The target is an archaeal transcriptional regulator of the Lrp/AsnC family.

Target sequence: MVIGFILISTAPAKEHDVFKSLMNVPEIVELHPLFGEYDLIAKIEARDFNTMGQIVVEKVRSIPGVIDTKTLTGIKFT

Starting nanobody, numbered sequentially along the chain: QVQLVESGGGLVQAGGSLRLSCAASESISSFFSMGWFRQAPGPEREFVATITISYDYTYYRNSVKGRFTISRDNAKNTVYLQMNNMKPEDTAVYYCAANREGFSKRAEDYDYWGQGTQVTVSS

Backbone model:
């Protein structure tokens, strides 16, 4: 399992519709509204990084009202 | 100090229904989300359902979708879990939980917990 964080920008007045759609994405385990440059942050759990990329393209960027995403992959400090 | 108190648990036959209640000691509008978790014999609390209090958006564990309904009554500071068509695998201690900051499917992200109510489904 790998962890990623997705910063999401939404079209004006679409923040709630996008939030609701993101809740239904199985791989999204946390979701928080933000103030600032991005409107939402989602925590994603995926089998591997290739699957994570597919989830972002197919299940996040495809949502009506999503304008932009930035994906940050998690690391473990040792 | 926030208190969450579950009620409505008990024994039900397979196919039956129960309604759980979770009464909060403060206005539930102060929470972003509230939800239900359950613990069968074993170490981990399993996600069941959650509701965003202000938006009334709900999300369910796949195995309960279509059978369970989470709802809230802001005037009574109470969240409910209506459990229909119950199965023996639904047998668990059910916990109410609350989170002030966001939506989560993960137990570790919930800061406030009730004491639990036992639900037993007989075959």
């Amino acid at each position: 399992m790998v962890i990623g964080f997705i910063l999401i920008s939404t079209a004006p007045a679409k923040e709630h519709d996008v939030f609701k759609s993101l809740m239904n994405v199985p791989e999204i385990v946390e979701l928080h509204p933000l103030f600032g440059e991005y409107d939402l942050i989602a925590k994603i759990e995926a089998r591997d990084f290739n699957t994570m990329g597919q989830i972002v393209v197919e299940k996040v960027r495809s949502i009506p009202g999503v304008i932009d995403t930035k994906t940050l992959t998690g690391i473990k400090f040792t | 100090q926030v208190q969450l108190v579950e009620s409505g648990g008990g024994l039900v036959q397979a196919g039956g229904s129960l309604r759980l209640s979770c009464a909060a000691s403060e206005s539930i509008s102060s929470f972003f989300s509230m939800g239900w978790f359950r613990q069968a014999p074993g170490p981990e609390r399993e996600f069941v359902a959650t509701i965003t209090i202000s938006y009334d958006y709900t999300y369910y564990r796949n195995s309960v979708k279509g059978r369970f309904t989470i709802s809230r009554d802001n005037a009574k500071n109470t969240v409910y879990l209506q459990m229909n068509n119950m199965k023996p695998e639904d047998t668990a201690v059910y916990y109410c939980a609350a989170n002030r900051e966001g939506f989560s499917k993960r137990a570790e992200d919930y800061d406030y917990w009730g004491q639990g109510t036992q639900v037993t489904v007989s075959s």

All structures and binding outcomes here are computed predictions, with no measurements behind them.

## Round 1

How would you classify the effect of the nanobody replacements Tyr55Glu, Tyr59Phe and Lys105Arg on binding: increased, decreased or unchanged?

Prediction: Greatly decreased. In the starting design, the two CDR2 tyrosines rest against target His16, Met23 and Asn24, while Lys105 in CDR3 hydrogen-bonds to the target backbone at Met23, Val25 and Ile28. Arginine's broader tip may fit that site poorly, but the variant cannot be placed reliably, so the cause is unclear. The starting design remains the parent sequence.

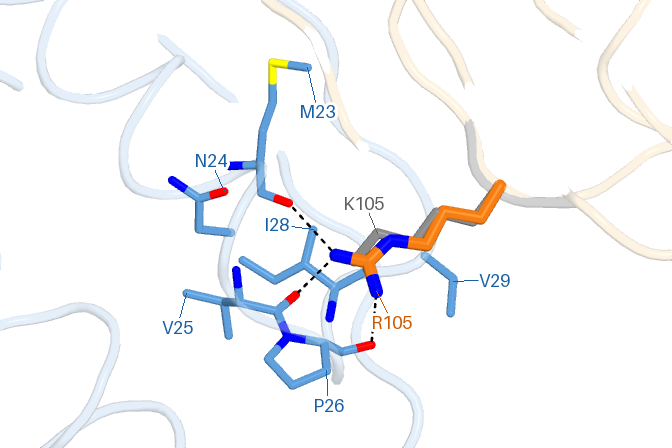
Lys105Arg beside target Met23, Val25, Ile28 and Val29, with the old side chain gray, the new one orange and target residues blue. Dashes in these pictures mark polar contacts in a single prediction; the discussion ignores those that don't recur across predictions.

## Round 2

Is Thr58Pro with Asp109Val an upgrade?

Prediction: No, more of a sidegrade. Position 58 in CDR2 only grazes target Met23 either way. Valine at 109 in CDR3 keeps contact with target Glu30 and removes a negative charge beside it, yet that apparent relief brings the pair no net gain. Neither replacement is kept.

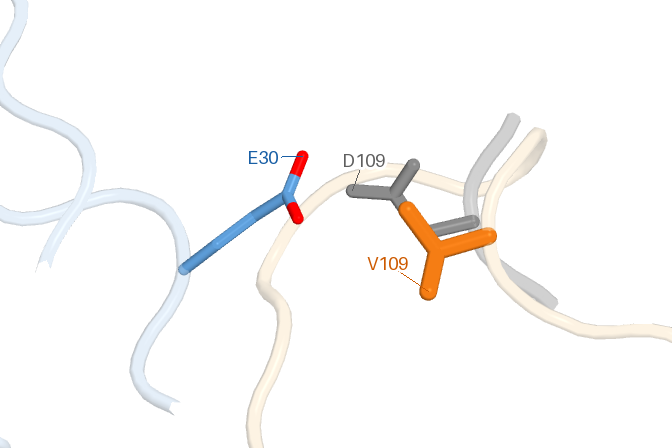
Asp109Val beside target Glu30.

## Round 3

If Phe32Leu and Tyr57Asn are made, is the result a stronger or weaker binder?

Prediction: Neither; comparable to before. Both smaller side chains lose target Phe19, but Leu32 in CDR1 still meets target Pro33, and Asn57 in CDR2 still meets target Lys20 and Met23. Binder Thr52 now touches Phe19, perhaps compensating for the missing rings. The parent sequence stands.

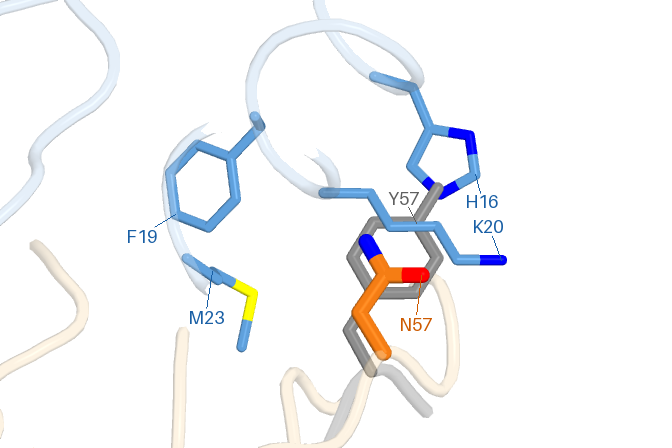
Tyr57Asn with target His16, Phe19, Lys20 and Met23.

## Round 4

True or false: relative to the parent sequence, would Thr52Ile with Tyr57Asp favor binding?

Prediction: True. In CDR2, Ile52 keeps threonine's contact with target Met23 and adds Phe19. Asp57 gives up tyrosine's contact with Phe19 but gains a hydrogen bond to target His16 and a salt bridge to Lys20. The pair plausibly matches both the oily and the polar parts of this target helix, though neither replacement can be credited alone. Both enter the parent sequence.

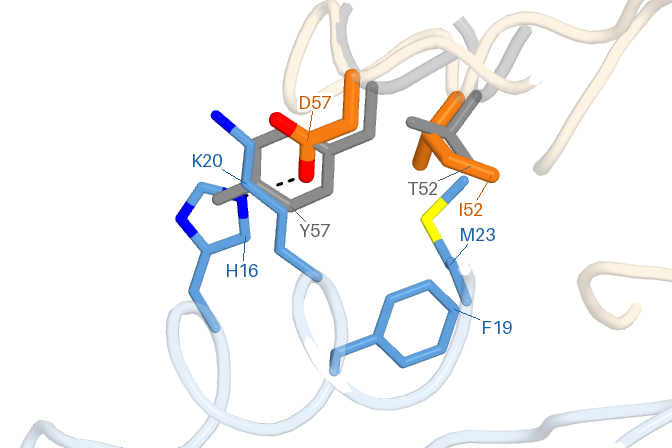
Tyr57Asp and Thr52Ile with target His16, Phe19, Lys20 and Met23.

## Round 5

With Phe32Pro and Phe103Leu, is binding increased, decreased or unchanged?

Prediction: Sharply decreased. In the parent sequence, Phe32 lies against target Phe19 and Pro33, and Phe103 in CDR3 against target Phe19, Met23 and Leu31. Removing both rings may leave this hydrophobic patch poorly covered, and proline may distort CDR1, but no dependable bound structure emerges to check either idea. Both are dropped.

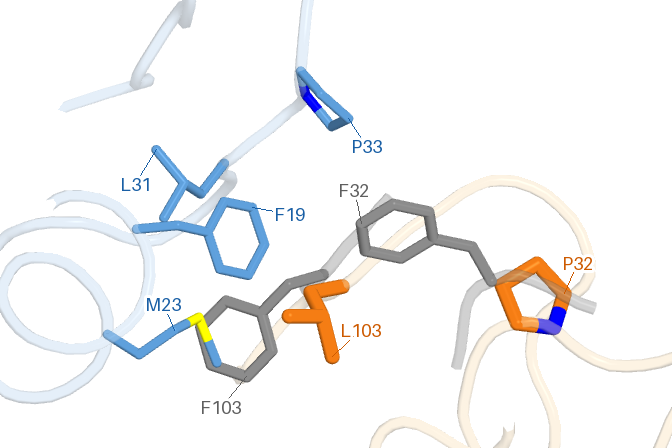
Phe103Leu and Phe32Pro with target Phe19, Met23, Leu31 and Pro33.

## Round 6

Is Gly102Ser with Phe103Ile an upgrade?

Prediction: No, a downgrade. Ser102 in CDR3 adds a hydrogen bond to target Glu30. Ile103 keeps the backbone hydrogen bond with target Leu31 but no longer packs against that residue, and binder Asp57 loses its salt bridge. These losses may outweigh the new polar contact, and the pair is not kept.

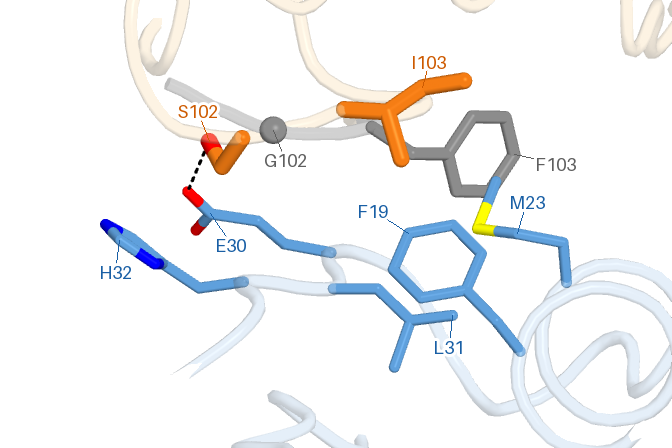
Phe103Ile and Gly102Ser with target Phe19, Met23, Glu30, Leu31 and His32.

## Round 7

Would Glu101Ser with Phe103Leu give a stronger or weaker binder?

Prediction: Much weaker. Ser101 in CDR3 retains the backbone hydrogen bond to target His32 and bonds through its side chain too. Leu103 still touches target Met23 but loses the packing against Phe19 and Leu31, suggesting that a short, branched side chain cannot span the patch. The parent sequence stays.

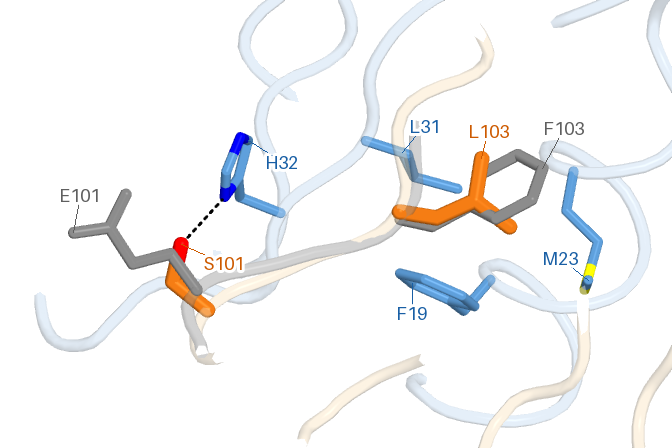
Phe103Leu and Glu101Ser with target Phe19, Met23, Leu31 and His32.

## Round 8

True or false: would Phe103Met with Asp109Thr favor binding over the parent sequence?

Prediction: True. Met103 loses target Phe19 but, unlike leucine or isoleucine, stays packed against Leu31, which may be the more valuable contact. Thr109 offers target Glu30 a hydrogen bond where aspartate presents a like charge. Either replacement could account for the gain, and both are carried forward.

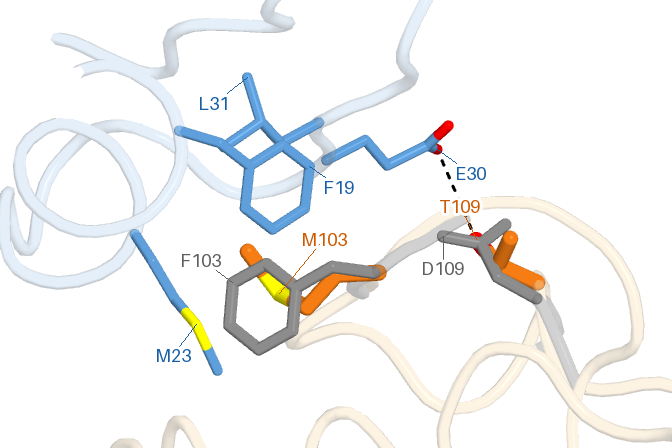
Phe103Met and Asp109Thr with target Phe19, Met23, Glu30 and Leu31.

## Round 9

Do Asn99Leu, Glu101Asp and Met103Trp leave binding increased, decreased or unchanged?

Prediction: Increased. The broad ring of Trp103 regains target Phe19 while holding Met23 and Leu31. Asp101 makes a backbone hydrogen bond to target His32, which Glu101 only brushes in the parent sequence. Position 99 in CDR3 has no lasting target contact before or after. Fuller hydrophobic coverage is a plausible cause, though it is not isolated. All three join the parent sequence.

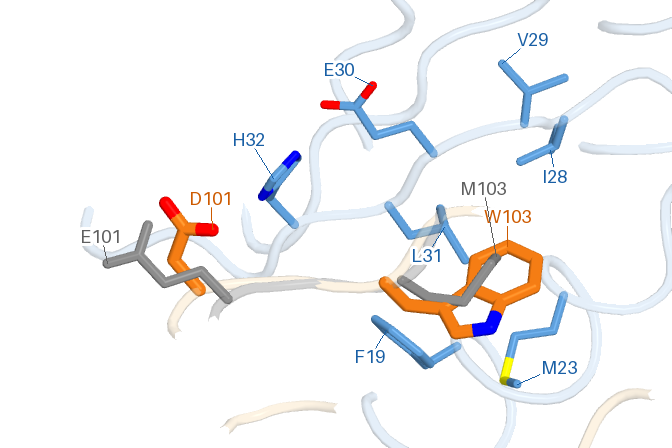
Met103Trp and Glu101Asp with target Phe19, Met23, Leu31 and His32.

## Round 10

Is the combination of Asp57Asn, Gly102Lys and Lys105Leu an upgrade?

Prediction: No, a large downgrade. Leu105 lacks the amino group that hydrogen-bonds to the target backbone at Val25, Pro26 and Ile28. Asn57 also loses target His16, and binder Trp103 slips off target Phe19. A new salt bridge from Lys102 to target Glu30 apparently cannot offset all this, so the set is discarded.

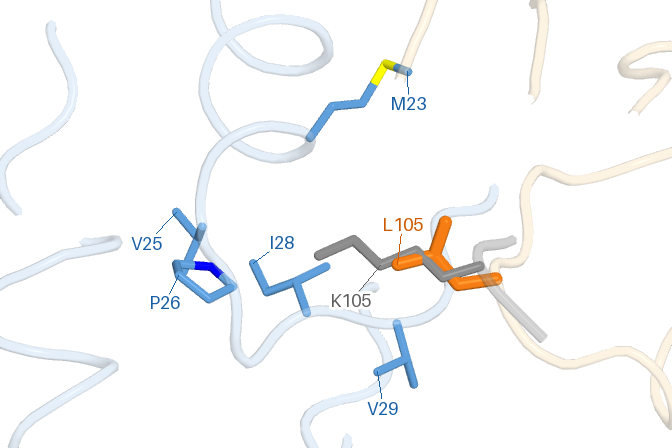
Lys105Leu with target Met23, Val25, Pro26, Ile28 and Val29.

## Round 11

If Arg106Lys and Thr109Tyr are made, would you call the binder stronger or weaker?

Prediction: Much weaker. The contacts explain little of this. Like arginine, Lys106 in CDR3 touches target Val29 and forms a salt bridge with Glu45, while Tyr109 adds a hydrogen bond to target Lys43. Binder Ser104 and Lys105 lose some packing, which may indicate a disturbed loop. Neither replacement is retained.

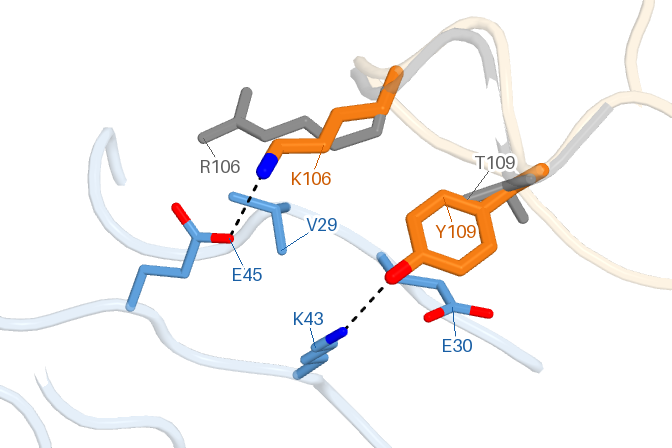
Thr109Tyr and Arg106Lys with target Val29, Glu30, Lys43 and Glu45.

## Round 12

True or false: compared with the parent sequence, would Phe32Leu and Ile52Arg favor binding?

Prediction: False; binding is essentially unaffected. Leu32 preserves the contacts with target Phe19 and Pro33. Arg52 keeps Phe19 and trades target Met23 for a hydrogen bond to the backbone of His16, while binder Tyr55 takes over from Asp57 in bonding to that histidine. The exchanges seem to cancel, and the parent sequence stands.

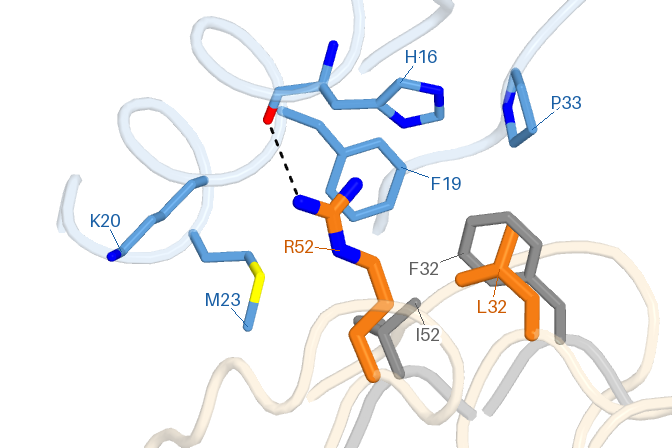
Ile52Arg and Phe32Leu with target His16, Phe19, Met23 and Pro33.

## Round 13

How would you classify binding after Lys105Trp and Arg106Val: increased, decreased or unchanged?

Prediction: Greatly decreased. Trp105 still hydrogen-bonds to the target backbone at Ile28 but loses the bonds at Val25, Pro26 and Val29. Val106 touches target Val29 but has no charge to pair with Glu45. Hydrophobic contact seems a poor substitute for these polar links, and both replacements are dropped.

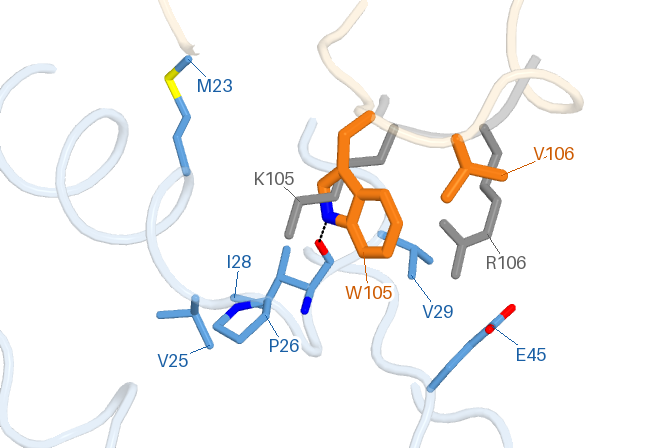
Lys105Trp and Arg106Val with target Val25, Pro26, Ile28, Val29 and Glu45.

## Round 14

Is Asp57Phe with Ser104Asp an upgrade?

Prediction: No, a steep downgrade. Ser104 in CDR3 hydrogen-bonds to the backbone of target Val29; aspartate loses that bond and sets a negative charge beside target Glu30. Phe57 gives up the hydrogen bond to target His16 but lies against His16, Lys20 and Met23. Repulsion at 104 is a likely contributor, though not tested alone. The parent sequence stays.

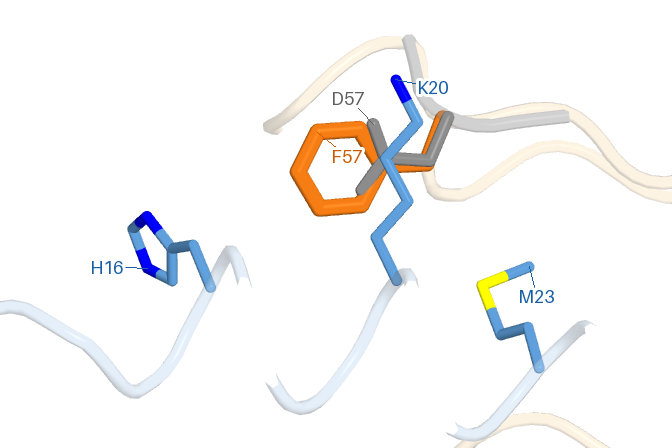
Asp57Phe with target His16, Lys20 and Met23.

## Round 15

Would Tyr55Phe, Tyr59Ser and Gly102Pro make a stronger or weaker binder?

Prediction: Far weaker. In the parent sequence, Tyr55 meets target His16, Tyr59 meets target Met23, and Gly102 skims target residues 31 to 33. Serine offers less packing surface, and proline may restrict the backbone next to Trp103. With the variant's placement uncertain, these remain conjectures. None is kept.

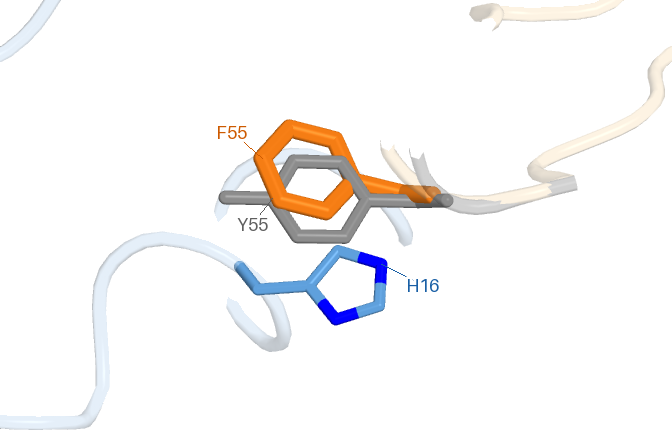
Tyr55Phe beside target His16, with the variant laid onto the parent sequence's pose.

## Round 16

True or false: relative to the parent sequence, would Asp57Leu with Thr58Val favor binding?

Prediction: False; binding stays about the same. Leu57 loses target His16, keeps Lys20 and picks up Met23, while position 58 remains at the fringe of the interface. Added packing may make up for the lost hydrogen bond, suggesting that aspartate is not essential at 57. The parent sequence is retained.

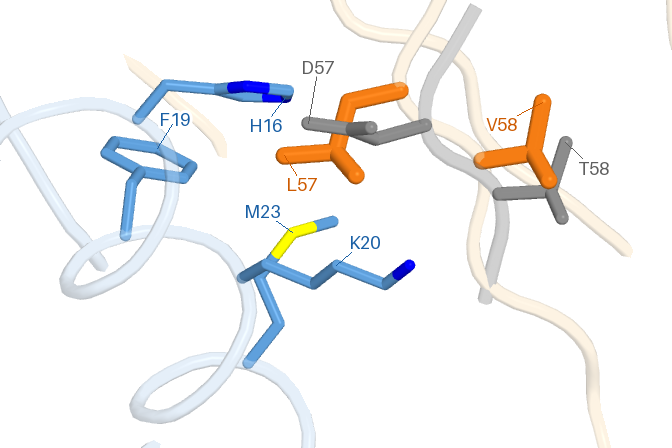
Asp57Leu and Thr58Val with target His16, Phe19, Lys20 and Met23.

## Round 17

With Tyr59Met, Trp103Lys and Arg106Asn, is binding increased, decreased or unchanged?

Prediction: Sharply decreased. Lysine brings a charge to the position that covers target Phe19, Met23 and Leu31. Asparagine cannot reproduce arginine's salt bridge to target Glu45, and position 59 loses the ring that rests on Met23. Any of these could hurt, but the modelled complex is too uncertain to show new contacts. All three are discarded.

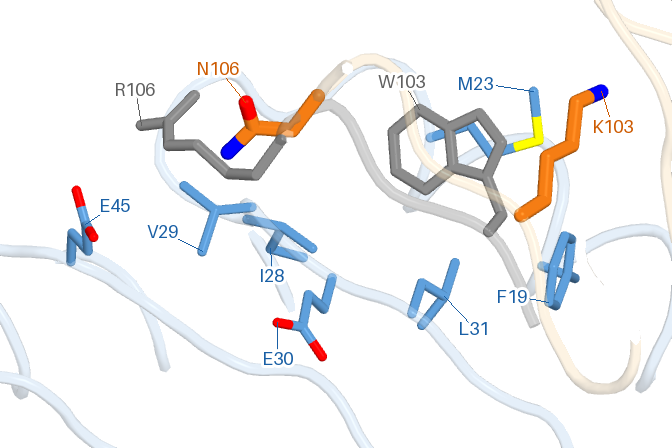
Trp103Lys and Arg106Asn with target Phe19, Met23, Val29, Leu31 and Glu45.

## Round 18

Is Asp101Gly with Trp103Phe an upgrade?

Prediction: No, a downgrade. The direct contacts do not show why: Gly101 keeps the backbone bond to target His32, and Phe103 still reaches target Phe19, Met23 and Leu31. The smaller ring may bury less surface, or glycine may loosen the loop. Neither is adopted.

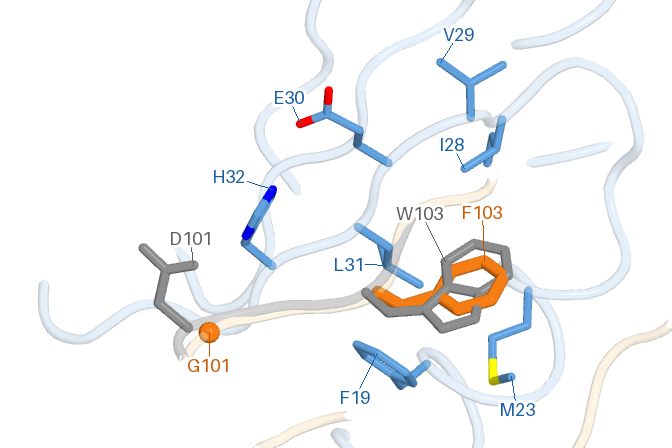
Trp103Phe and Asp101Gly with target Phe19, Met23, Leu31 and His32.

## Round 19

If Gly102Ile and Arg106Tyr are made, is the binder stronger or weaker?

Prediction: Much weaker. Tyr106 exchanges the salt bridge to target Glu45 for packing and a hydrogen bond. Ile102 presses against target His32, while binder Trp103 loses target Phe19 and binder Ser104 loses its bond to target Val29. Both the missing charge and crowding in CDR3 may contribute. The parent sequence is unchanged.

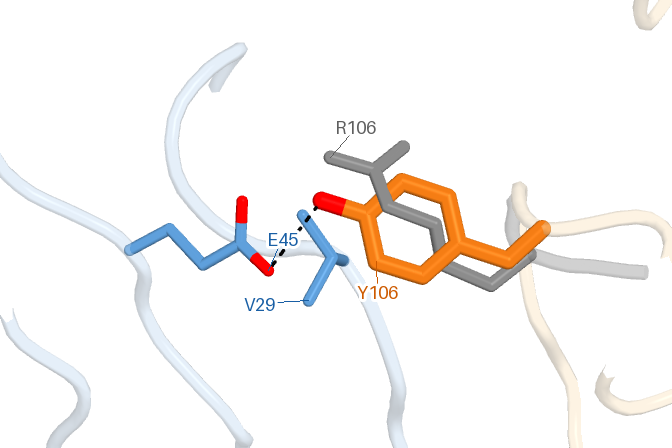
Arg106Tyr with target Val29 and Glu45.

## The resulting design

The best design overall comes from round 9 and is predicted to bind far better than the start. It carries Thr52Ile, Tyr57Asp, Asn99Leu, Glu101Asp, Phe103Trp and Asp109Thr.

Final sequence: QVQLVESGGGLVQAGGSLRLSCAASESISSFFSMGWFRQAPGPEREFVATIIISYDDTYYRNSVKGRFTISRDNAKNTVYLQMNNMKPEDTAVYYCAALRDGWSKRAETYDYWGQGTQVTVSS

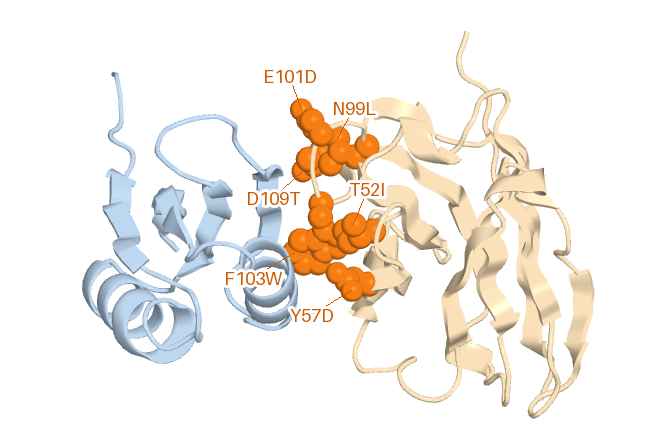
The final complex, with the target pale blue, the binder pale orange and side chains that differ from the start as orange spheres.

## What this target wants

The predictions favor a CDR3 that hydrogen-bonds along the target strand from Val29 to His32. Binder position 103 does best with a large hydrophobic side chain that reaches target Leu31, and tryptophan also covers Phe19 and Met23. Around it, the favored binder residues are a small Gly102, Ser104 and Lys105 bonding to the target backbone, Arg106 pairing with target Glu45, and a neutral Thr109 beside target Glu30.

Binder positions 32, 52, 55, 57 and 59 cover the target helix from His16 to Met23. Positions 32, 52 and 57 tolerate alternatives, whereas the tyrosines at 55 and 59 are replaced only in combinations that fare badly.

Because every round combines replacements, these preferences are inferences. The predictions argue against short branched or charged residues at 103, an acid at 104, bulk or proline at 102, and replacing Lys105 or Arg106, even with a side chain of the same charge.